# Side-chain changes in an antibody Fv modelled against a putative Se/S carrier protein

Target sequence: MAIKRELKAVITFSTTTFSLEAERLCKNAMLPGRLIPTPAIISAGCGMAWCTSPENTEDIIKMLQKENIPFQGITELMI

Starting Fv: VH: EVQLVESGGGLVQPGGSLRLSCAASGYTFTGYAMNWVRQAPGKGLEWMGWIYTRSGLTIYADSVKGRFTFSLDTSKSTAYLQMNSLRAEDTAVYYCARANYPFGIDYWGQGTLVTVSS VL: DIQMTQSPSSLSASVGDRVTITCKASQNINNFLAWYQQKPGKAPKALIYSASNLQSGVPYRFSGSGSGTDFTLTISSLQPEDFATYYCQQYGPVPYTFGQGTKVEIK

The predicted pose of the binder on its target:
Amino acid sequence: MAIKRELKAVITFSTTTFSLEAERLCKNAMLPGRLIPTPAIISAGCGMAWCTSPENTEDIIKMLQKENIPFQGITELMI
Amino acid sequence: EVQLVESGGGLVQPGGSLRLSCAASGYTFTGYAMNWVRQAPGKGLEWMGWIYTRSGLTIYADSVKGRFTFSLDTSKSTAYLQMNSLRAEDTAVYYCARANYPFGIDYWGQGTLVTVSS
Amino acid sequence: DIQMTQSPSSLSASVGDRVTITCKASQNINNFLAWYQQKPGKAPKALIYSASNLQSGVPYRFSGSGSGTDFTLTISSLQPEDFATYYCQQYGPVPYTFGQGTKVEIK
């Protein structure tokens, strides 16, 4: 079992409801990534975030804007 | 030490254009949200949007969408604000401000004044 | 968009006073609220993130509390260097928004 961390972009949400809507839309659109529990270092508000590679964030954010899903921002983590 | 230095402000006529620069030093430039915030004389702070310094992905506030463009030159650790079709109400001090959400903004530049006047 | 309303708009206080500033969001922003200090002619300085966490180098006399829609910045014993304008900002969802500011003046 190899444990190698990679640089990931984590799209954060102010509520769990918005993160679940984002997951549904990303899966339906075959957009890359997965929903993760918000990592402890960034989980001041608790909840879920969408984890993807940094280069994939633009398409995801454009979809969230098109579908009027509120999102907070992007942070980077080695995961 | 983290430093953000804005430049490029000045006097411009209505309808004109101006490009502001935000030179960053003291940290790894990519991987943050660089925010632009303005403050009209004697007024409060207005968020204009941010640019993600890894990819150049932009989010704009409605008040500036279409007229203002954020961009980057990562080789110079610099963010840019291109302002077009300037109006008198765009007169303000313009700040760049670094954030890594959800930690909010931790460093602000000193600001650069843009005056839009006939 | 989420509106942020600060109270009071201004206040006068003496060195050593306890000062309380409130900030109300028009919608639930969880704990995604920041506080900034701005002196005349200067850039804002970060004080608090995530409602209650002190930014590095900020004196312990500053504290923040609240969640949801109601937030408070407290200065436990006002010092001469604390006379400034204070802004709250929500950063839950874009677009981010600032409160209108609270000016703290010497009495």

The target was a putative Se/S carrier protein-like domain-containing protein from Bacillota, possibly a single domain of it. All structures and binding outcomes were predicted, not measured. Numbering is sequential along each chain. Binder residues are marked VH or VL, and unmarked residues belong to the target.

The site centred on the target strand from Gln72 to Glu76. In the starting model, CDR-L3 hydrogen-bonded to Phe71 and Gln72 at one end, while CDR-H2 met Glu76 at the other and rested on a nearby helix. CDR-H3 reached the hydrophobic loop residues Ile41 and Ile42, and CDR-L1 met Ser14. Each mutant was compared with the reference, meaning the best design up to that point.

## 1. CDR-H1, H3 and L2

With VH A33E/Y101Q and VL N53S in place, predicted binding was stronger than for the starting Fv. VH Glu33 hydrogen-bonded to the Ile74 backbone, where alanine had made no stable contact. VH Gln101 exchanged the tyrosine's Gly73 packing and backbone bond to Thr75 for a Gln72 hydrogen bond and packing against Ile74 and Thr75. VH Trp50 shifted from Ile74 to Phe71, VH Asn100 released Thr75, and VL Ser53 stayed off the target. The new polar contacts plausibly suited the strand, and all three changes entered the reference.

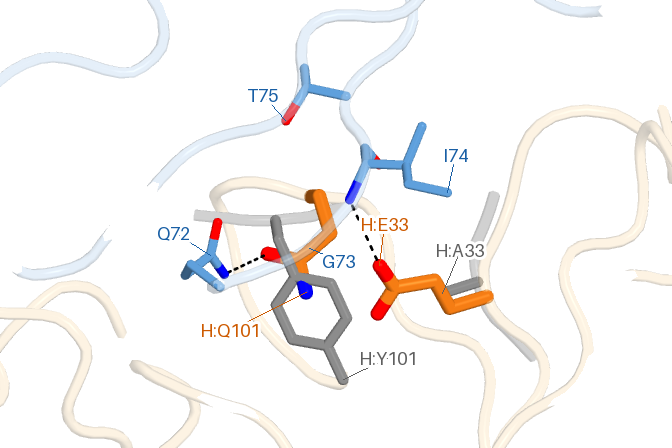
VH A33E/Y101Q near target Gln72, Ile74 and Thr75, with old side chains gray, new ones orange and target residues blue. Throughout, dashed lines are the polar contacts of just the one model drawn; the discussion ignores those that don't recur across predictions.

## 2. CDR-H3 and L3

The prediction was that VH P102H and VL Y91R/Y96N greatly weakened binding. No reliable complex emerged. In the reference, VH Pro102 lay against Ile42, and VL Tyr91 and VL Tyr96 hydrogen-bonded to Gln72, so neighbouring parts of the interface may have been disturbed together.

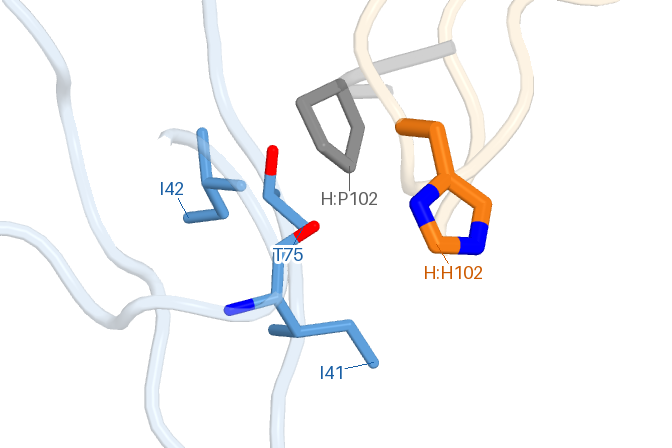
VH P102H beside target Ile41, Ile42 and Thr75.

## 3. CDR-H1 and H2

VH T30K/L57I was expected to improve binding and became the reference. VH Ile57 kept the leucine's contacts with Glu58 and Ile61 and added Lys62, suggesting that a β-branched side chain fitted the helix better. VH position 30 made no lasting contact before or after, although an indirect contribution could not be excluded.

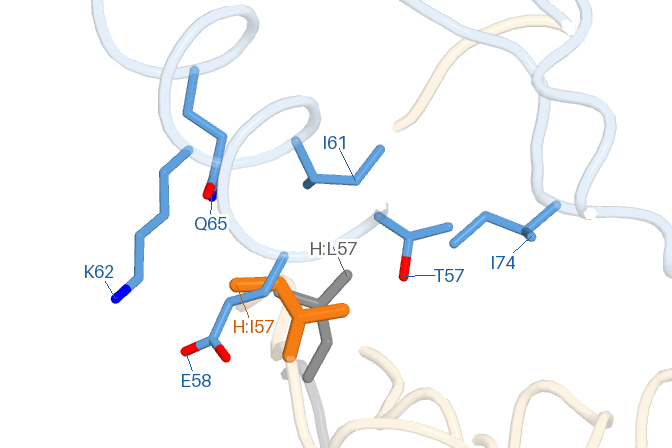
VH L57I beside target Glu58, Ile61 and Lys62.

## 4. CDR-H2, L1 and L3

The mutant carrying VH R54K and VL N31L/P93N/Y96L was dropped, with far worse predicted binding. It could not be placed with confidence. Lysine kept the charge of VH Arg54 but lacked the guanidinium group that had paired with Glu76, and leucine could not reproduce the VL Tyr96 hydrogen bond to the Gln72 backbone. VL Asn31 and VL Pro93 had only grazed the target.

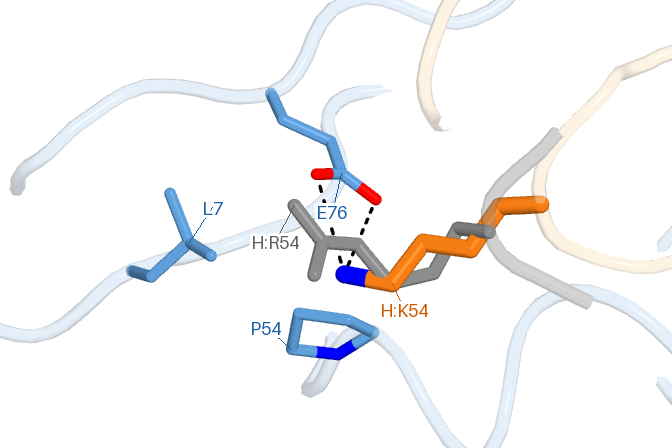
VH R54K near target Leu7, Pro54 and Glu76.

## 5. CDR-H2 and H3

The computed effect of VH Y52M/I59T/Q101S/F103Y on binding was strongly unfavorable. No dependable model resulted. VH Tyr52 had contacted Thr57 and Ile74 and hydrogen-bonded to Glu76, a combination methionine is poorly equipped to supply. Smaller residues may also have loosened VH position 59 from Gln65 and Phe71, and VH position 101 from the strand.

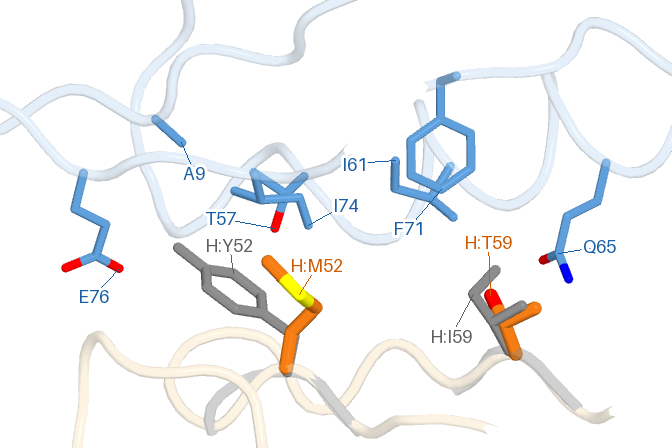
VH Y52M/I59T, overlaid on the reference pose, near target Gln65, Phe71, Ile74 and Glu76.

## 6. CDR-H1, H2, L1 and L3

In the mutant with VH E33I/I59H and VL F32V/G92N, predicted recognition was far poorer than in the reference. The nonpolar VH Ile33 lost the bond to the Ile74 backbone. VH His59 and VL Val32 only brushed Gln65 and Gln72, respectively, where their predecessors had packed, and VL Asn92 added little. Hydrogen bonds to Gln72 from VH Gln101 and VL Tyr91 also disappeared, suggesting a general loosening along the strand.

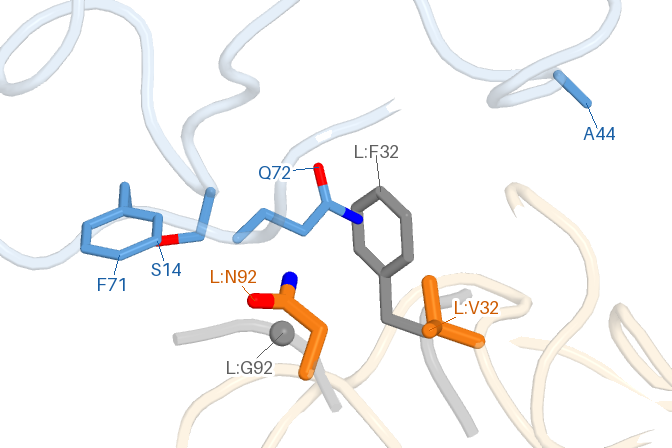
VL F32V/G92N near target Ser14, Phe71 and Gln72.

## 7. CDR-H3 and L3

With VH P102Q and VL Y91N in place, modelled binding was much weaker than for the reference. VH Gln102 lay against Ile41 instead of Ile42, and VL Asn91 lost the tyrosine's backbone hydrogen bond to Gln72. VH Gln101 slid from Ile74 and Thr75 toward Gln72 and Gly73, so removing the rigid proline may have rearranged CDR-H3.

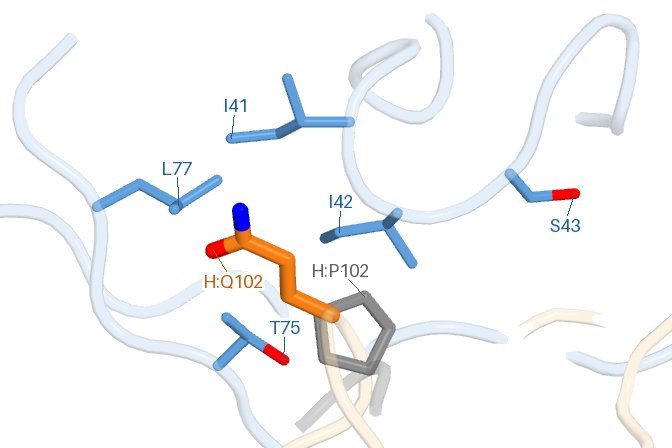
VH P102Q beside target Ile41, Ile42 and Thr75.

## 8. CDR-H2 and H3

The prediction was that VH Y52K/I59P/F103Y sharply weakened binding. The binding mode was unresolved. Lysine might have paired with Glu76, but lacked the ring that VH Tyr52 laid against Thr57 and Ile74. Proline replaced the VH Ile59 side chain contacting Gln65 and Phe71, whereas VH Phe103 had only skimmed Ile41.

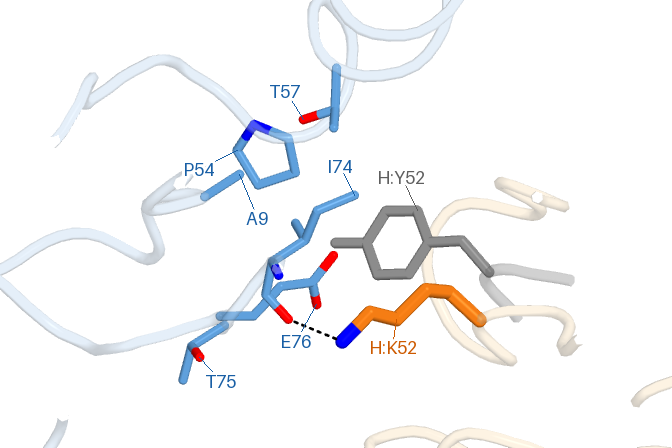
VH Y52K near target Thr57, Ile74 and Glu76.

## 9. CDR-H2 and L1

VH R54Y/I59L with VL N30Y was expected to weaken binding severely. No trustworthy pose was found. A neutral tyrosine could not retain the VH Arg54 salt bridge to Glu76, a plausible cost. However, the VH Ile59 packing and the VL Asn30 hydrogen bond to the Ser14 backbone were also at stake.

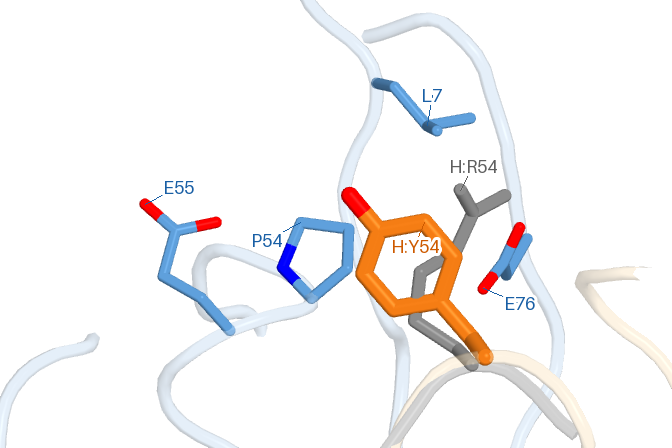
VH R54Y, overlaid on the reference pose, near target Pro54 and Glu76.

## 10. CDR-L1, L2 and L3

The VL F32Y/S50H/Y96S mutant was set aside, with far worse computed binding. VL Tyr32 added Ser43 packing and a Gln72 hydrogen bond, and VL His50 newly bonded to the Ile42 backbone. The short VL Ser96, however, no longer reached the Gln72 backbone, and VH Gln101 left Ile74. Gains at the rim apparently failed to offset losses on the strand.

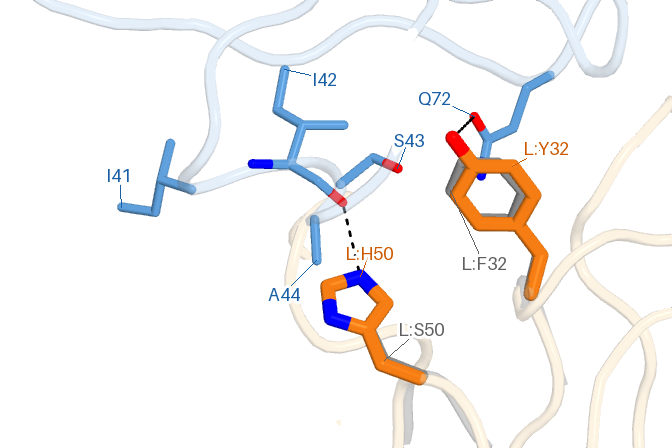
VL F32Y/S50H near target Ile42, Ser43 and Gln72.

## 11. CDR-H2, L1, L2 and L3

The predicted effect of VH I59D and VL F32Q/S50Y/Y91A was highly unfavorable. VL Gln32 hydrogen-bonded to Gln72, and VL Tyr50 engaged Ile42 and Ser43, but VL Ala91 and VH Gln101 lost their bonds to Gln72. VH Asp59 kept only faint contact with Gln65 and Phe71, consistent with a short carboxylate being a poor partner for an aromatic surface.

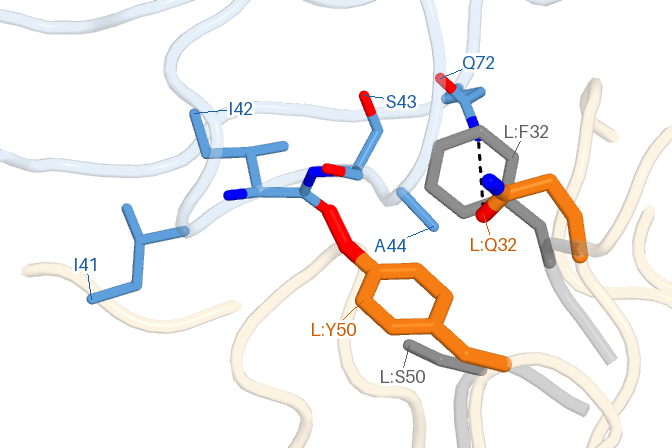
VL F32Q/S50Y near target Ile42, Ser43 and Gln72.

## 12. CDR-H2, H3, L1 and L3

In the mutant with VH I59P/Q101R and VL N30D/P93E, modelled recognition was poorer than in the reference. VH Arg101 reached Ile42 and the Gln72 backbone but left Ile74, and VH Pro59 kept Phe71 without Gln65. VL Asp30 lost its Ser14 hydrogen bond, while VL Glu93 gained a bond to that residue. Contacts were largely redistributed and did not clearly explain the decline.

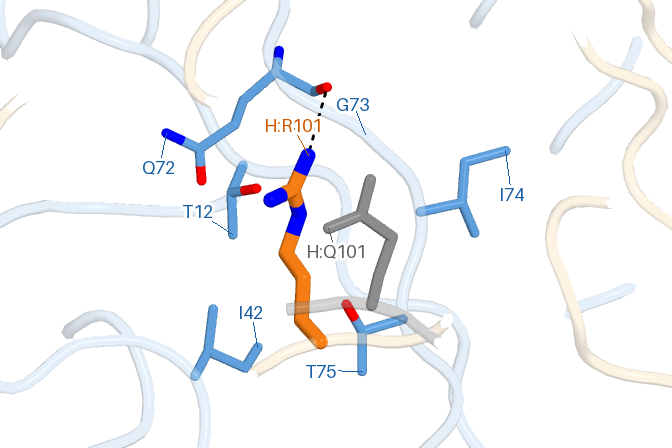
VH Q101R near target Ile42, Gln72 and Thr75.

## 13. CDR-H1 and H3

With VH E33A/N100T/Q101Y/P102E in place, predicted binding was far weaker than for the reference. The complex could not be modelled reliably. The reversions at VH positions 33 and 101 removed side chains that had bonded to Ile74 and Gln72. VH Glu102 may also have placed an unwelcome charge beside Ile42, while VH Asn100 had held no stable contact.

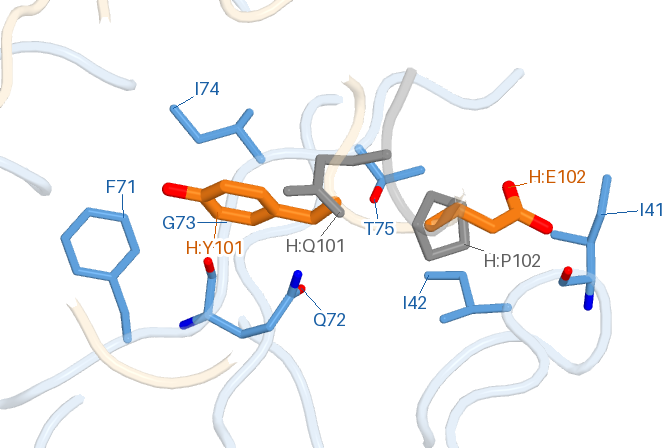
VH Q101Y/P102E, overlaid on the reference pose, near target Ile42, Gln72 and Ile74.

## 14. CDR-H2, H3 and L1

The prediction was that VH I59L/F103L and VL N30G weakened binding. VH Leu59 retained Phe71 but not Gln65, VH Leu103 lost a marginal contact with Ile41, and VL Gly30 had no side chain to bond to Ser14. These small losses probably added up.

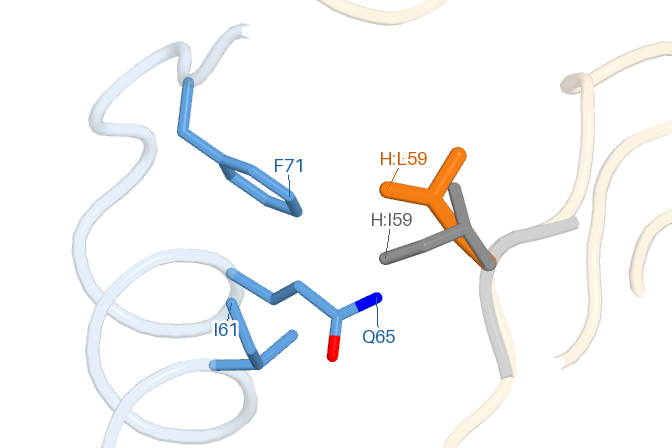
VH I59L beside target Ile61, Gln65 and Phe71.

## 15. CDR-H2 and L3

VH S55R/I59V with VL G92E/P93R was expected to weaken binding greatly. The longer side chains found peripheral partners: VH Arg55 met Glu55, VL Glu92 bonded to Ser14, and VL Arg93 lay against Phe18 and Pro70. Meanwhile, the smaller VH Val59 scarcely reached Gln65 and Phe71. VH Gln101 gained a backbone bond to Thr75 but stopped packing against it and Ile74, and the lost packing may have mattered more.

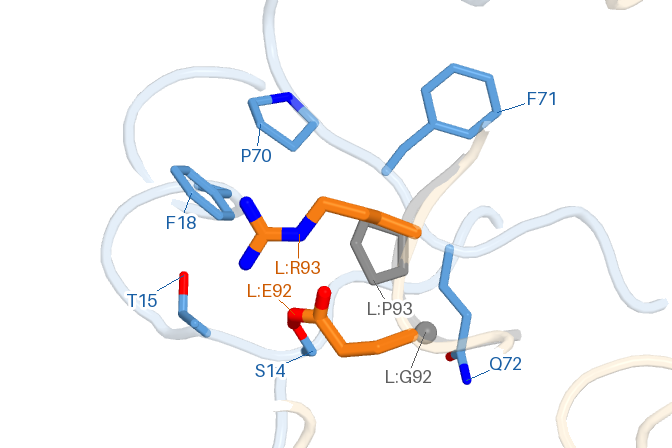
VL G92E/P93R near target Ser14, Phe18 and Pro70.

## 16. CDR-H2 and L1

The mutant carrying VH Y52N/I57M and VL N31K/F32Y was dropped, with much worse predicted binding. Its position on the target was uncertain. Asparagine was probably too short to bridge Thr57, Ile74 and Glu76 as VH Tyr52 had, and flexible methionine replaced the branched VH Ile57 on the helix. The effect of the VL changes, near Ser43 and Gln72, could not be separated.

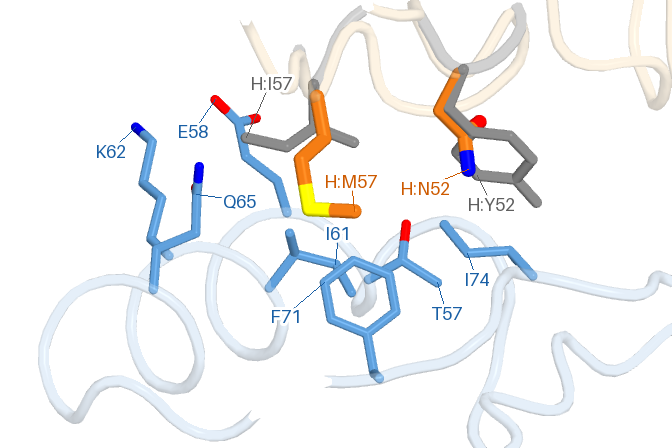
VH Y52N/I57M, overlaid on the reference pose, near target Thr57, Ile61 and Ile74.

## 17. CDR-H3 and L3

The computed effect of VH P102Q/G104S/D106A and VL Y91N was favorable, and this mutant became the reference. VH Gln102 kept the Ile42 packing and added a hydrogen bond to the Ile41 backbone, while VL Asn91 preserved the backbone bond to Gln72. VH Phe103 settled against the strand. VH Gln101 traded its Gln72 bond and Ile74 contact for Ile41 packing and a backbone bond to Thr75.

Only VH G104S/D106A distinguished this mutant from mutant 7, so that pair accounted for the reversal. Neither residue made steady contact with the target, suggesting that one or both acted through the shape of CDR-H3.

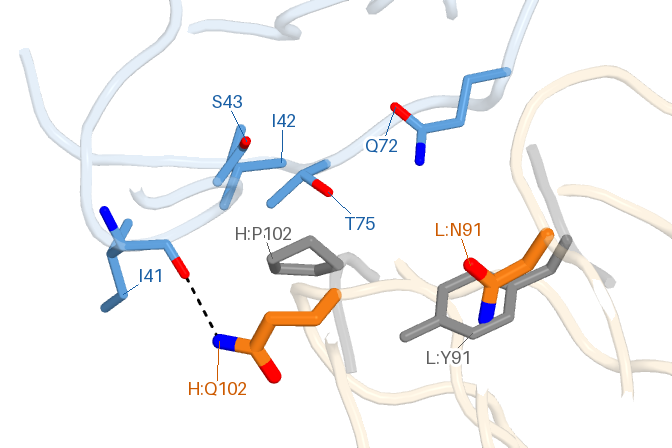
VH P102Q and VL Y91N near target Ile41, Ile42 and Gln72.

## 18. CDR-H1, H2 and L3

In the mutant with VH G31S/R54K and VL N91K/G92E, predicted recognition was far poorer than in the new reference. No convincing complex was obtained. Lysine again replaced VH Arg54 opposite Glu76, which VH Gly31 had only grazed. Long charged side chains at VL positions 91 and 92 may also have disturbed the backbone bond to Gln72.

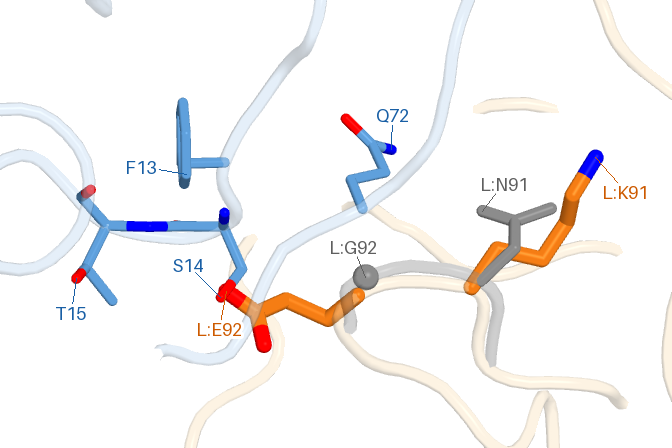
VL N91K/G92E, overlaid on the reference pose, near target Ser14 and Gln72.

## Final design and target preferences

Mutant 17 was the best design, with a confidently modelled interface and far better predicted binding than the starting Fv. It carried VH T30K/A33E/L57I/Y101Q/P102Q/G104S/D106A and VL N53S/Y91N.

Final Fv: VH: EVQLVESGGGLVQPGGSLRLSCAASGYTFKGYEMNWVRQAPGKGLEWMGWIYTRSGITIYADSVKGRFTFSLDTSKSTAYLQMNSLRAEDTAVYYCARANQQFSIAYWGQGTLVTVSS VL: DIQMTQSPSSLSASVGDRVTITCKASQNINNFLAWYQQKPGKAPKALIYSASSLQSGVPYRFSGSGSGTDFTLTISSLQPEDFATYYCQQNGPVPYTFGQGTKVEIK

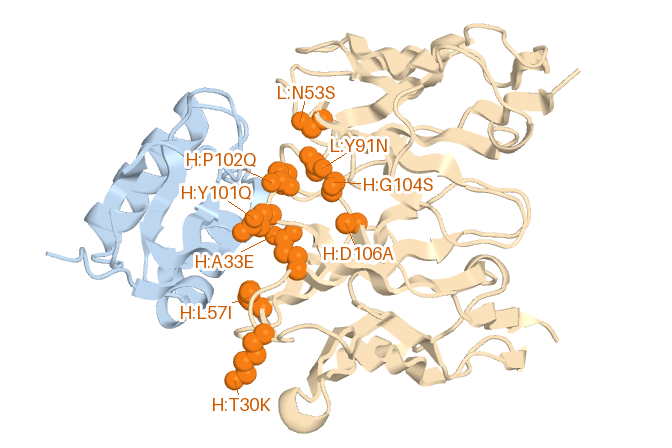
The final complex, with the target pale blue, the binder pale orange and side chains that differ from the start as orange spheres.

The predictions favored a binder that hydrogen-bonded to exposed target backbone, using polar side chains at VH Glu33 (to Ile74), VH Gln102 (to Ile41), VL Asn30 (to Ser14) and VL Tyr96 (to Gln72). The backbones of VL Val94, VL Asn91 and VH Gln101 added bonds along the Phe71 to Thr75 stretch. At Glu76, the preferred partners were the hydroxyl-bearing ring of VH Tyr52 and the guanidinium of VH Arg54. Branched hydrophobic residues, VH Ile57 and VH Ile59, suited the helix and Phe71, while aromatic VL Phe32 and VH Phe103 lay against Gln72. VH Gln102 with VL Asn91 was favored only alongside VH G104S/D106A.

Every mutant that replaced VH Tyr52, VH Arg54, VH Ile59, VL Phe32 or VL Tyr96 fared worse, although none of these changes was tested alone. The predictions therefore argued against replacing these residues, even conservatively, and against trading contacts on the central strand for new ones at the rim.